Interviewer: We start with a nanobody against a leucine rich repeat variant protein from Bifidobacterium adolescentis, possibly a single domain of it.

Target: MDWFTQVEALRRGGMPLADAVYSKERLVRAEAARHPDLTPRQERVLSRDPEPLVRALIAMRPGLDPDLADALSYDPDAHVLRAVAARLDLTDGQRARLARSEDAVVQSLIGRADAAAWLDGLPFAPEPAEGRKGLFR

Starting nanobody: QVQLAESGGGLVQPGGSLRLSCSASGGFSAFIIMGWYRQAPGKQRELVASIVLDRDGETNYADSVKGRFTISRDNVEKRVYLEMNNLKPEDTAVYYCNAEGLMRDYWGQGTQVTVSS

Predicted starting complex, target first:
């Protein structure tokens, strides 16, 4: 079953959230990471996901367990750090750590009231390496 | 503020072809997935096709359109296309562009496709 059918089922309540959390499909796990009914245990599982997209989505959750937010402030992936930097509840330690990031976008998000809106407008994945055309026909 | 704009809808005879286009203000490099949904009168909105943008462009199609429709992206023009071939009366619907960002989904206003002889 493809990931899209599973995502649609999850959205309609036709797939158990626990099955989505442990799906082999990264985009199903990403949809789980957005789900309002995640338990604290499920948040912890997805915060350690091998996919940066999934970890970034956890970092964006309102009311995230402070210990998970702190752990994610050490993430090796710049997109996860951008998601953490966009939070309005950063501790002074987290703010200082993020300010030392090599990623200029992480630095620019810290302390901005509109950071979440900016995050949606920023590239999540690198542009394709193709020349000027990049077109798939 | 992201806005999606569709174009390319219209009236076509059975067996004909149309090409729908979707653009986003500011481009679409921030989106994870873009796709096309359709809704016929009295029916639920359903997926037609999707393309994953944050990787190698994995595509998915509803079974009813496989082999007839093709989704693609143009990184230069910052557009996503739906090429629709061998159109059938049951393809008649309003077609909506959809984009999934990190925080939320964005939807276009829709474009009417009518397949009638």
């Amino acid at each position: 079953m493809d990931w899209f059918t599973q995502v649609e089922a999850l959205r309609r309540g036709g797939m158990p959230l626990a099955d989505a959390v442990y799906s082999k499909e990264r985009l199903v796990r990403a949809e789980a990471a957005r789900h309002p009914d995640l338990t604290p245990r499920q948040e912890r599982v997805l915060s350690r996901d091998p996919e940066p997209l999934v970890r970034a989505l956890i970092a964006m959750r309102p009311g995230l367990d402070p210990d998970l937010a702190d752990a994610l402030s050490y993430d090796p992936d710049a997109h996860v750090l951008r998601a953490v930097a966009a939070r309005l509840d950063l501790t002074d330690g987290q703010r200082a750590r993020l300010a030392r990031s090599e990623d200029a976008v992480v630095q620019s998000l810290i302390g901005r009231a509109d950071a979440a809106a900016w995050l949606d407008g920023l590239p999540f994945a690198p542009e394709p390496a193709e020349g000027r055309k990049g077109l798939f026909r | 503020q992201v806005q999606l704009a569709e174009s390319g809808g219209g009236l076509v005879q059975p067996g004909g072809s149309l090409r729908l286009s979707c653009s986003a203000s500011g481009g679409f490099s921030a989106f994870i997935i873009m796709g096309w949904y359709r809704q016929a009168p009295g029916k639920q909105r359903e997926l037609v096709a999707s393309i994953v943008l944050d990787r190698d462009g994995e595509t998915n199609y509803a079974d009813s359109v496989k082999g007839r429709f093709t989704i693609s992206r143009d990184n230069v023009e910052k557009r996503v296309y739906l090429e629709m071939n061998n159109l059938k009366p049951e393809d008649t619907a309003v077609y909506y562009c959809n984009a999934e960002g990190l925080m939320r989904d964005y939807w276009g206003q829709g474009t009417q496709v009518t397949v009638s002889s």

How does it sit?

Designer: The structures and outcomes here are all computed, with no lab measurement behind them. Numbering runs sequentially along each chain, without an antibody scheme.

CDR1 rests on target W3, L53, G121, L122 and F124, and the framework covers target F4. In CDR2, D54 and R55 form salt bridges with target R26 and E51 respectively. In CDR3, E100 pairs with target R11, L102 nestles among target L57, M60, L119 and F124, and Y106 hydrogen-bonds to target D120.

Interviewer: How does S29L/I32M/G101R/L102F look for binding?

Designer: Poor; predicted binding deteriorates. Binder I32 and L102 originally share target F124, and G101 makes a backbone hydrogen bond with target R34. Phenylalanine may crowd the L102 site, but the mutant has no reliable pose, so no single change can be blamed.

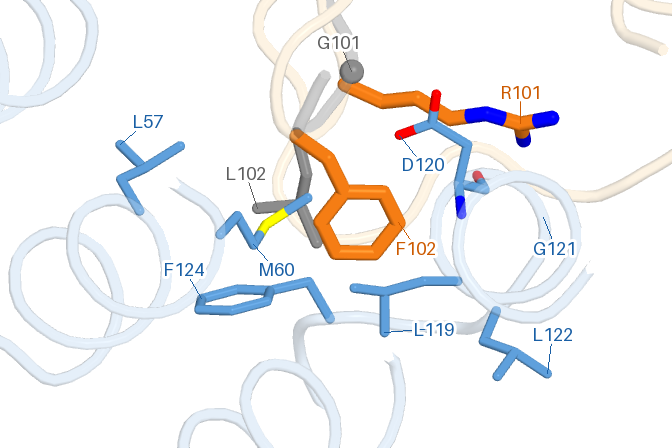
L102F and G101R overlaid on the earlier pose near target L57, M60, D120 and F124, with old side chains gray, new ones orange and target residues blue. Here and below, any dashes link polar atoms that lie close in one sampled model; the discussion ignores those that don't recur across predictions.

Interviewer: Is R55D/E58K an upgrade over the running best?

Designer: No, a predicted downgrade, with no trustworthy pose. Both charges reverse. Aspartate may be repelled by target E51, the partner of R55, while lysine cannot accept a hydrogen bond as E58 presumably does from target W3.

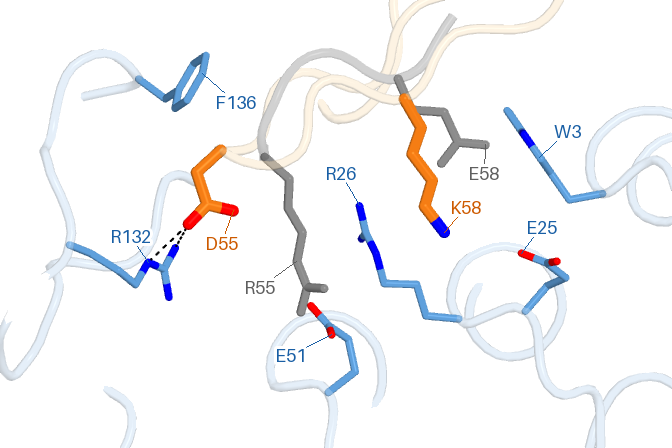
R55D and E58K near target W3, R26 and E51.

Interviewer: Does the binder bind better with I33F/E58W/L102I/Y106R?

Designer: No, it is predicted to be far worse, and its placement is uncertain. Two large rings replace residues touching target W3, L102 changes shape, and the tyrosine bonded to target D120 goes. Any could contribute.

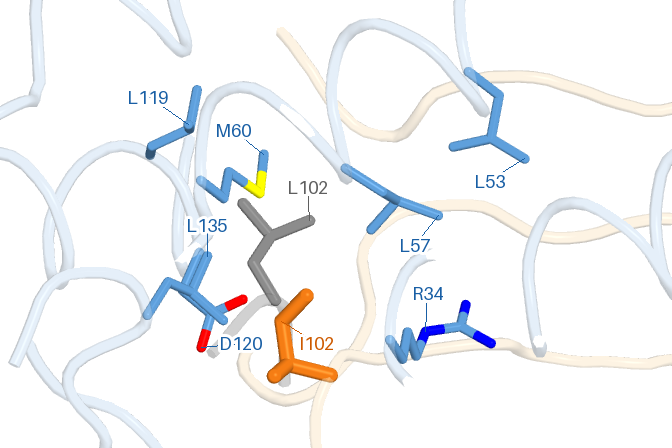
L102I near target L53, L57, M60 and L119.

Interviewer: Where does A30V/D54R stand against the running best?

Designer: Far behind in predicted binding, without a dependable pose. Valine adds bulk beside target G121 and L122. Arginine replaces the acid paired with target R26, plausibly turning attraction into repulsion.

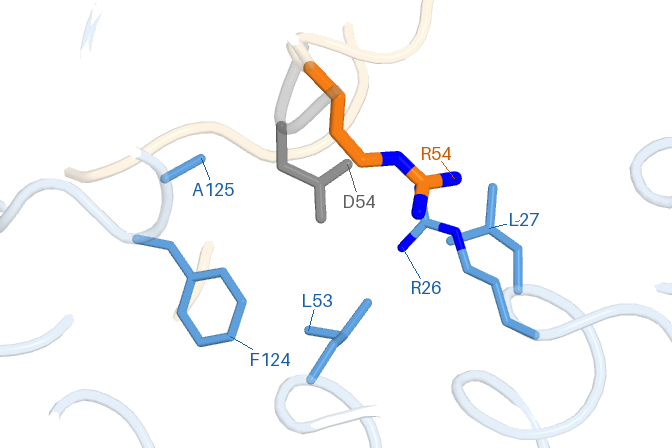
D54R overlaid on the earlier pose near target R26, L27 and L53.

Interviewer: Does A30L/R55E make a better or a worse binder?

Designer: A worse one, computationally. Leucine may be too large beside target G121, and glutamate would face the like charge of target E51. The pose is too uncertain to confirm either idea.

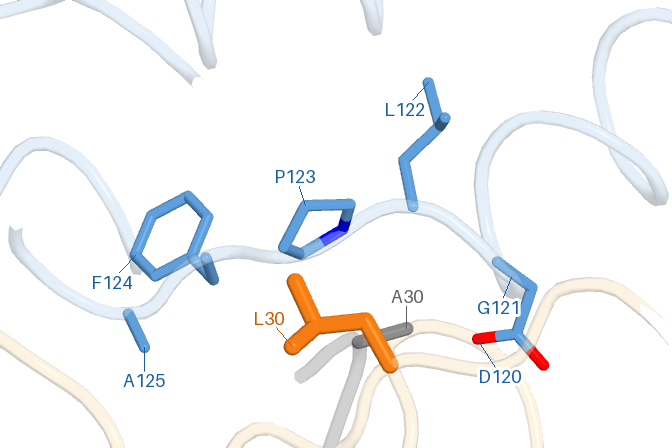
A30L near target G121, L122 and P123.

Interviewer: How does D54V/Y106K look?

Designer: Very poor; predicted binding falls sharply, and no clear pose emerges. Valine cannot keep the salt bridge to target R26. Lysine could in principle pair with target D120, but nothing shows it taking over from the tyrosine.

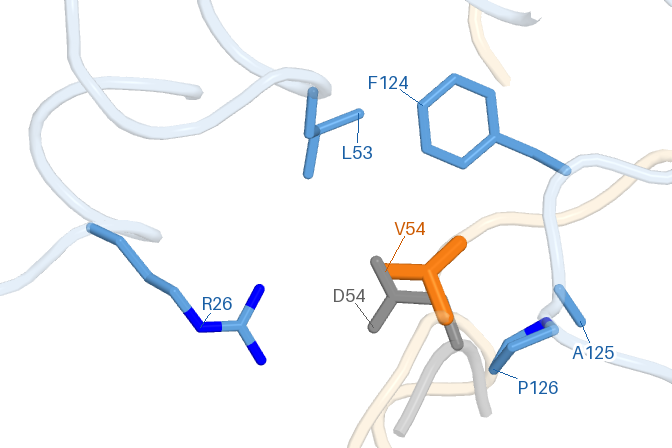
D54V near target R26, L53 and F124.

Interviewer: Is G101R alone an upgrade?

Designer: Yes, a predicted upgrade, and it becomes the running best. Glycine's backbone bond to target R34 gives way to arginine lying against target D120, and binder M103 gains contact with target A116. A long, positive side chain plausibly suits that acidic spot, although no salt bridge appears.

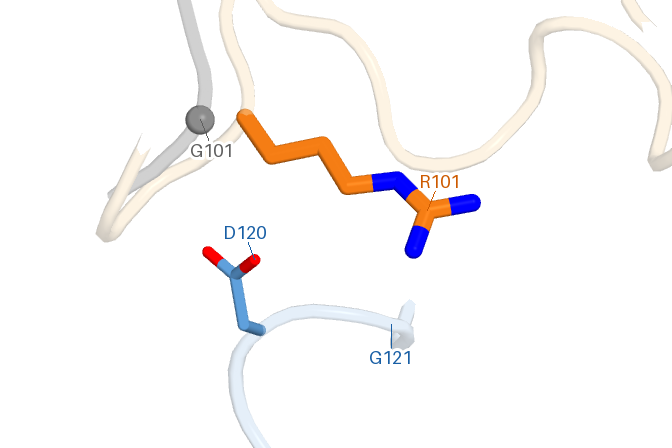
G101R beside target D120 and G121.

Interviewer: Does adding M34A/M103L help?

Designer: Yes, modelled binding is better, and both carry forward. Binder position 34 has no lasting target contact either way. L103 keeps methionine's contacts with target M60, A116 and D120, while binder L102 loses target M60. The contacts don't explain the gain.

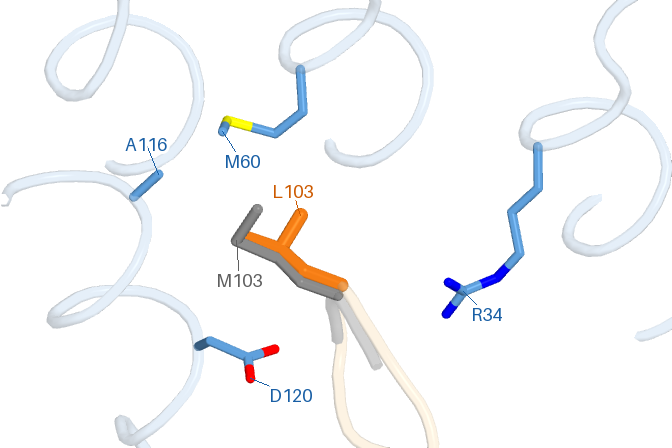
M103L near target M60, A116 and D120.

Interviewer: Where does R101G/L103R stand?

Designer: Ahead in the prediction, so it is the new running best. Glycine gives up target D120, but R103 forms a salt bridge with it while still touching target M60 and A116. That may offset a cost at binder L102, which regains target M60 but loses L57, L119 and its backbone bond to D120.

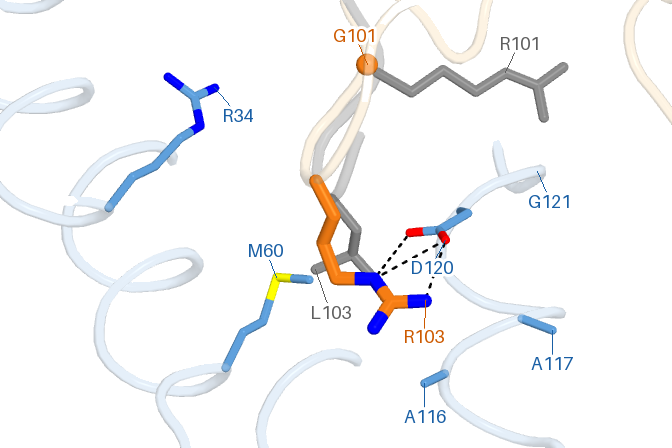
L103R and R101G near target R34, M60, A116 and D120.

Interviewer: Does I33V/R103L make it better or worse?

Designer: Worse, by prediction. V33 still touches target W3, but L103 keeps only target M60, losing A116 and the D120 salt bridge. That loss seems the likelier cause.

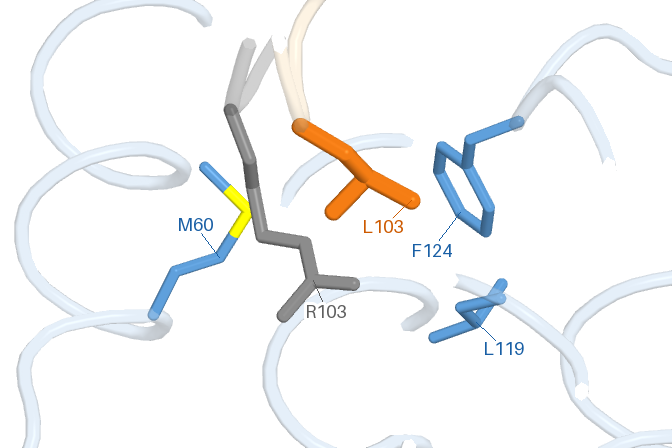
R103L near target M60, L119 and F124, with the earlier binder overlaid on the new pose.

Interviewer: How does A30S/R103L look?

Designer: Poor; computed binding declines. Serine touches target G121 as alanine does. Binder L102, L103 and Y106 all hydrogen-bond to target D120, yet the salt bridge is gone. Both R103L mutants fall behind, suggesting that charge helps here, at least with glycine at binder position 101.

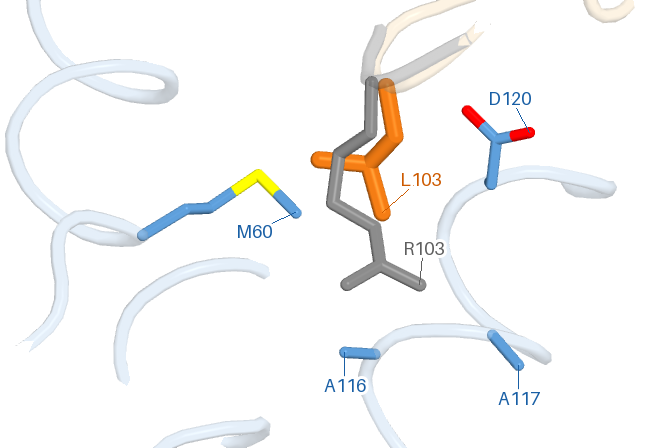
R103L near target M60, A116 and D120.

Interviewer: Is S29D/A30V/R55K/E100G an upgrade?

Designer: No, a large predicted downgrade, and the nanobody docks differently. D29 leaves target P123 and F124 for target R82 and V105, and V30 moves to target W118 and L119. The salt bridges to target E51 and R11 both vanish, which may unseat the original pose.

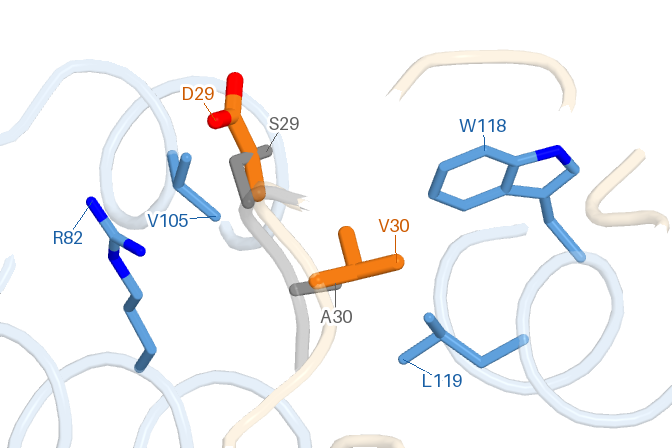
A30V and S29D near target R82, V105, W118 and L119, with the earlier binder overlaid on the new pose.

Interviewer: Does it bind better with S29D/R55L?

Designer: No, far worse in the model. D29 retains serine's contact with target P123 and its backbone bond to target F124. L55 loses target R26 and E51, and binder I32 slips off target F124. That points toward R55L, though aspartate's charge could also matter.

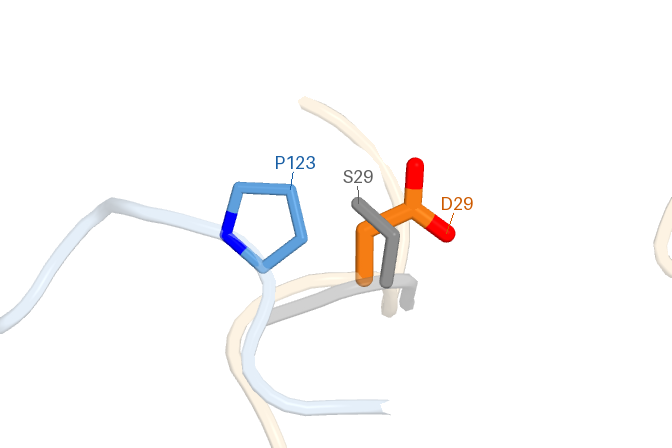
S29D beside target P123.

Interviewer: Where does S29V/V52S/D54G/R55T stand?

Designer: Far behind, as computed, with no credible pose. It removes the side chains behind both CDR2 salt bridges and puts a polar serine by target W3, probably leaving that loop little grip.

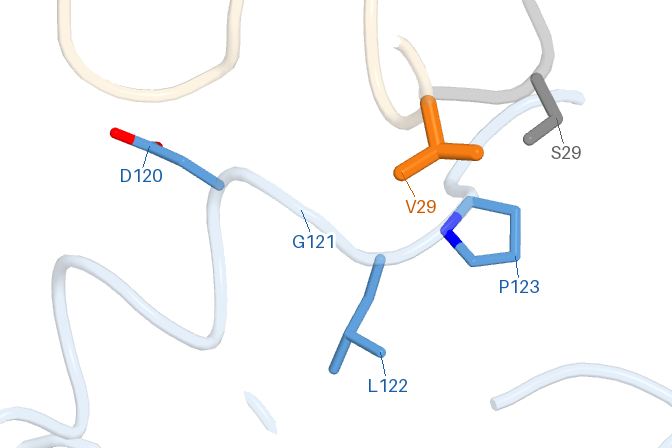
S29V near target G121, L122 and P123.

Interviewer: Does I33V/E100L/G101R/R103K make a better or a worse binder?

Designer: A better one, by prediction, and all four carry forward. V33 touches target L27 as well as W3, though binder V52 loses W3. L100 lies against target R34, and binder D105 takes over the salt bridge to target R11. R101 returns to target D120, while K103 keeps target M60 and trades the D120 salt bridge for a backbone bond. Binder L102 recovers target L57 and L119. Fuller packing may explain the gain, but the credit can't be divided.

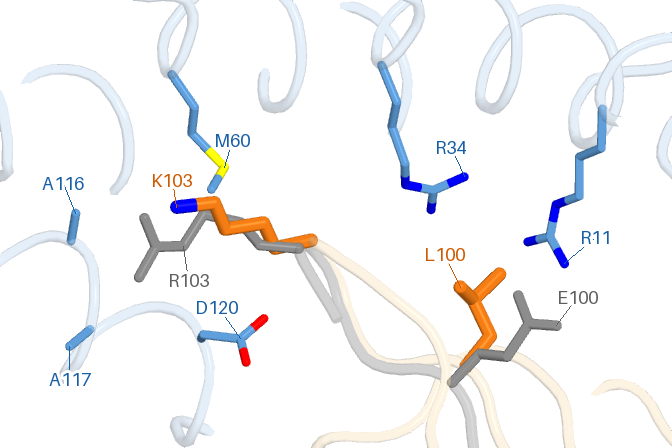
R103K and E100L near target R11, R34, M60 and D120.

Interviewer: How does R101K/Y106I look?

Designer: Poor; expected binding weakens. K101 adds a salt bridge and a hydrogen bond with target D120, and binder V52 regains target W3. But I106 loses tyrosine's bond to D120, and binder L102 loses target L119. Those losses apparently outweigh the gains.

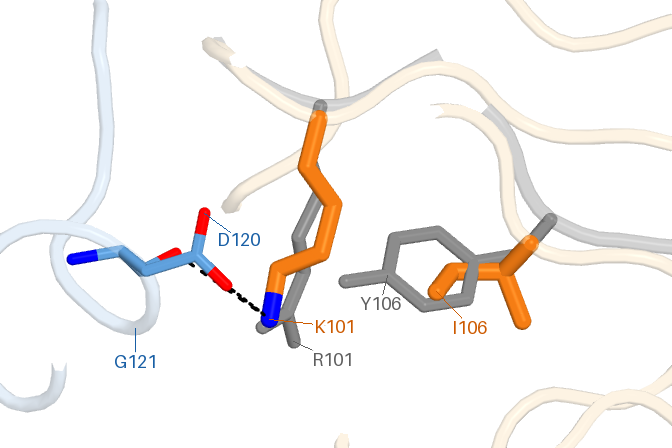
R101K and Y106I near target D120 and G121.

Interviewer: Is V52I/D54I an upgrade?

Designer: No, a predicted downgrade. I52 sits more closely against target W3 and L27, but I54 merely grazes target R26, L53 and F124. The extra packing seemingly cannot repay the lost salt bridge to R26.

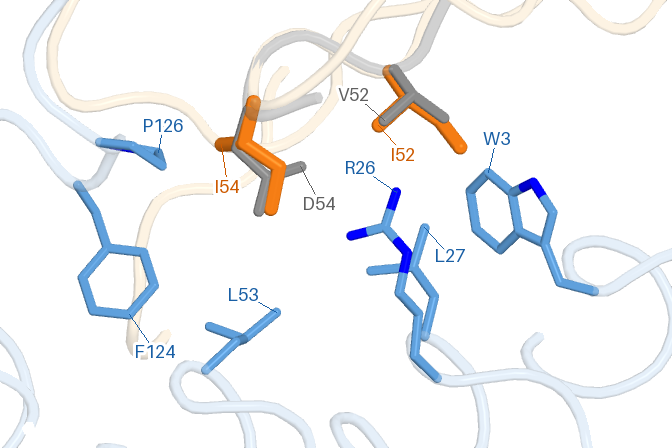
D54I and V52I near target W3, R26, L27 and L53.

Interviewer: Which design comes out best overall?

Designer: The one carrying I33V/M34A/E100L/G101R/M103K relative to the start. Its predicted binding is far better, and its modelled interface is confident.

Final nanobody: QVQLAESGGGLVQPGGSLRLSCSASGGFSAFIVAGWYRQAPGKQRELVASIVLDRDGETNYADSVKGRFTISRDNVEKRVYLEMNNLKPEDTAVYYCNALRLKRDYWGQGTQVTVSS

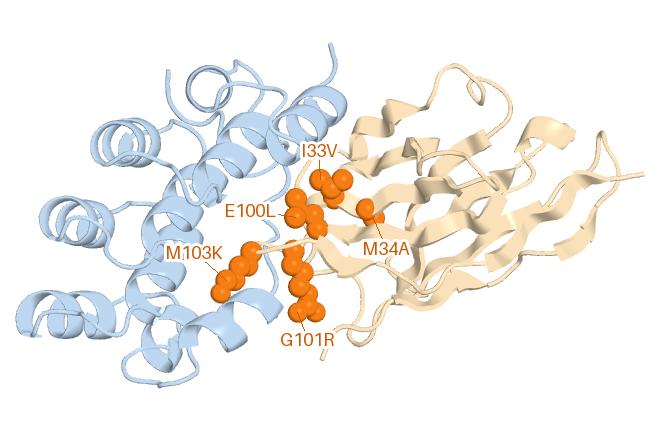
The final complex, with the target pale blue, the binder pale orange and side chains that differ from the start as orange spheres.

Interviewer: What does this target want from a binder?

Designer: The predictions favor aliphatic side chains on its hydrophobic patches: binder L102 among target L57, M60, L119 and F124, I32 on target L53 and F124, V33 on target W3 and L27, and L47 on target F4. They also favor small binder residues, S29 and A30, along target G121 to F124.

Around that packing, they favor binder D54 facing target R26, R55 facing target E51, and an acid such as D105 for target R11, with L100 against target R34. Target D120 is best served by a long, positive side chain at binder position 101, 103 or both, together with Y106.

Avoid replacing binder D54, R55, L102 or Y106, or enlarging S29 or A30. Every mutant that does so is predicted to bind worse, though each carries other changes, so the individual costs remain inferences.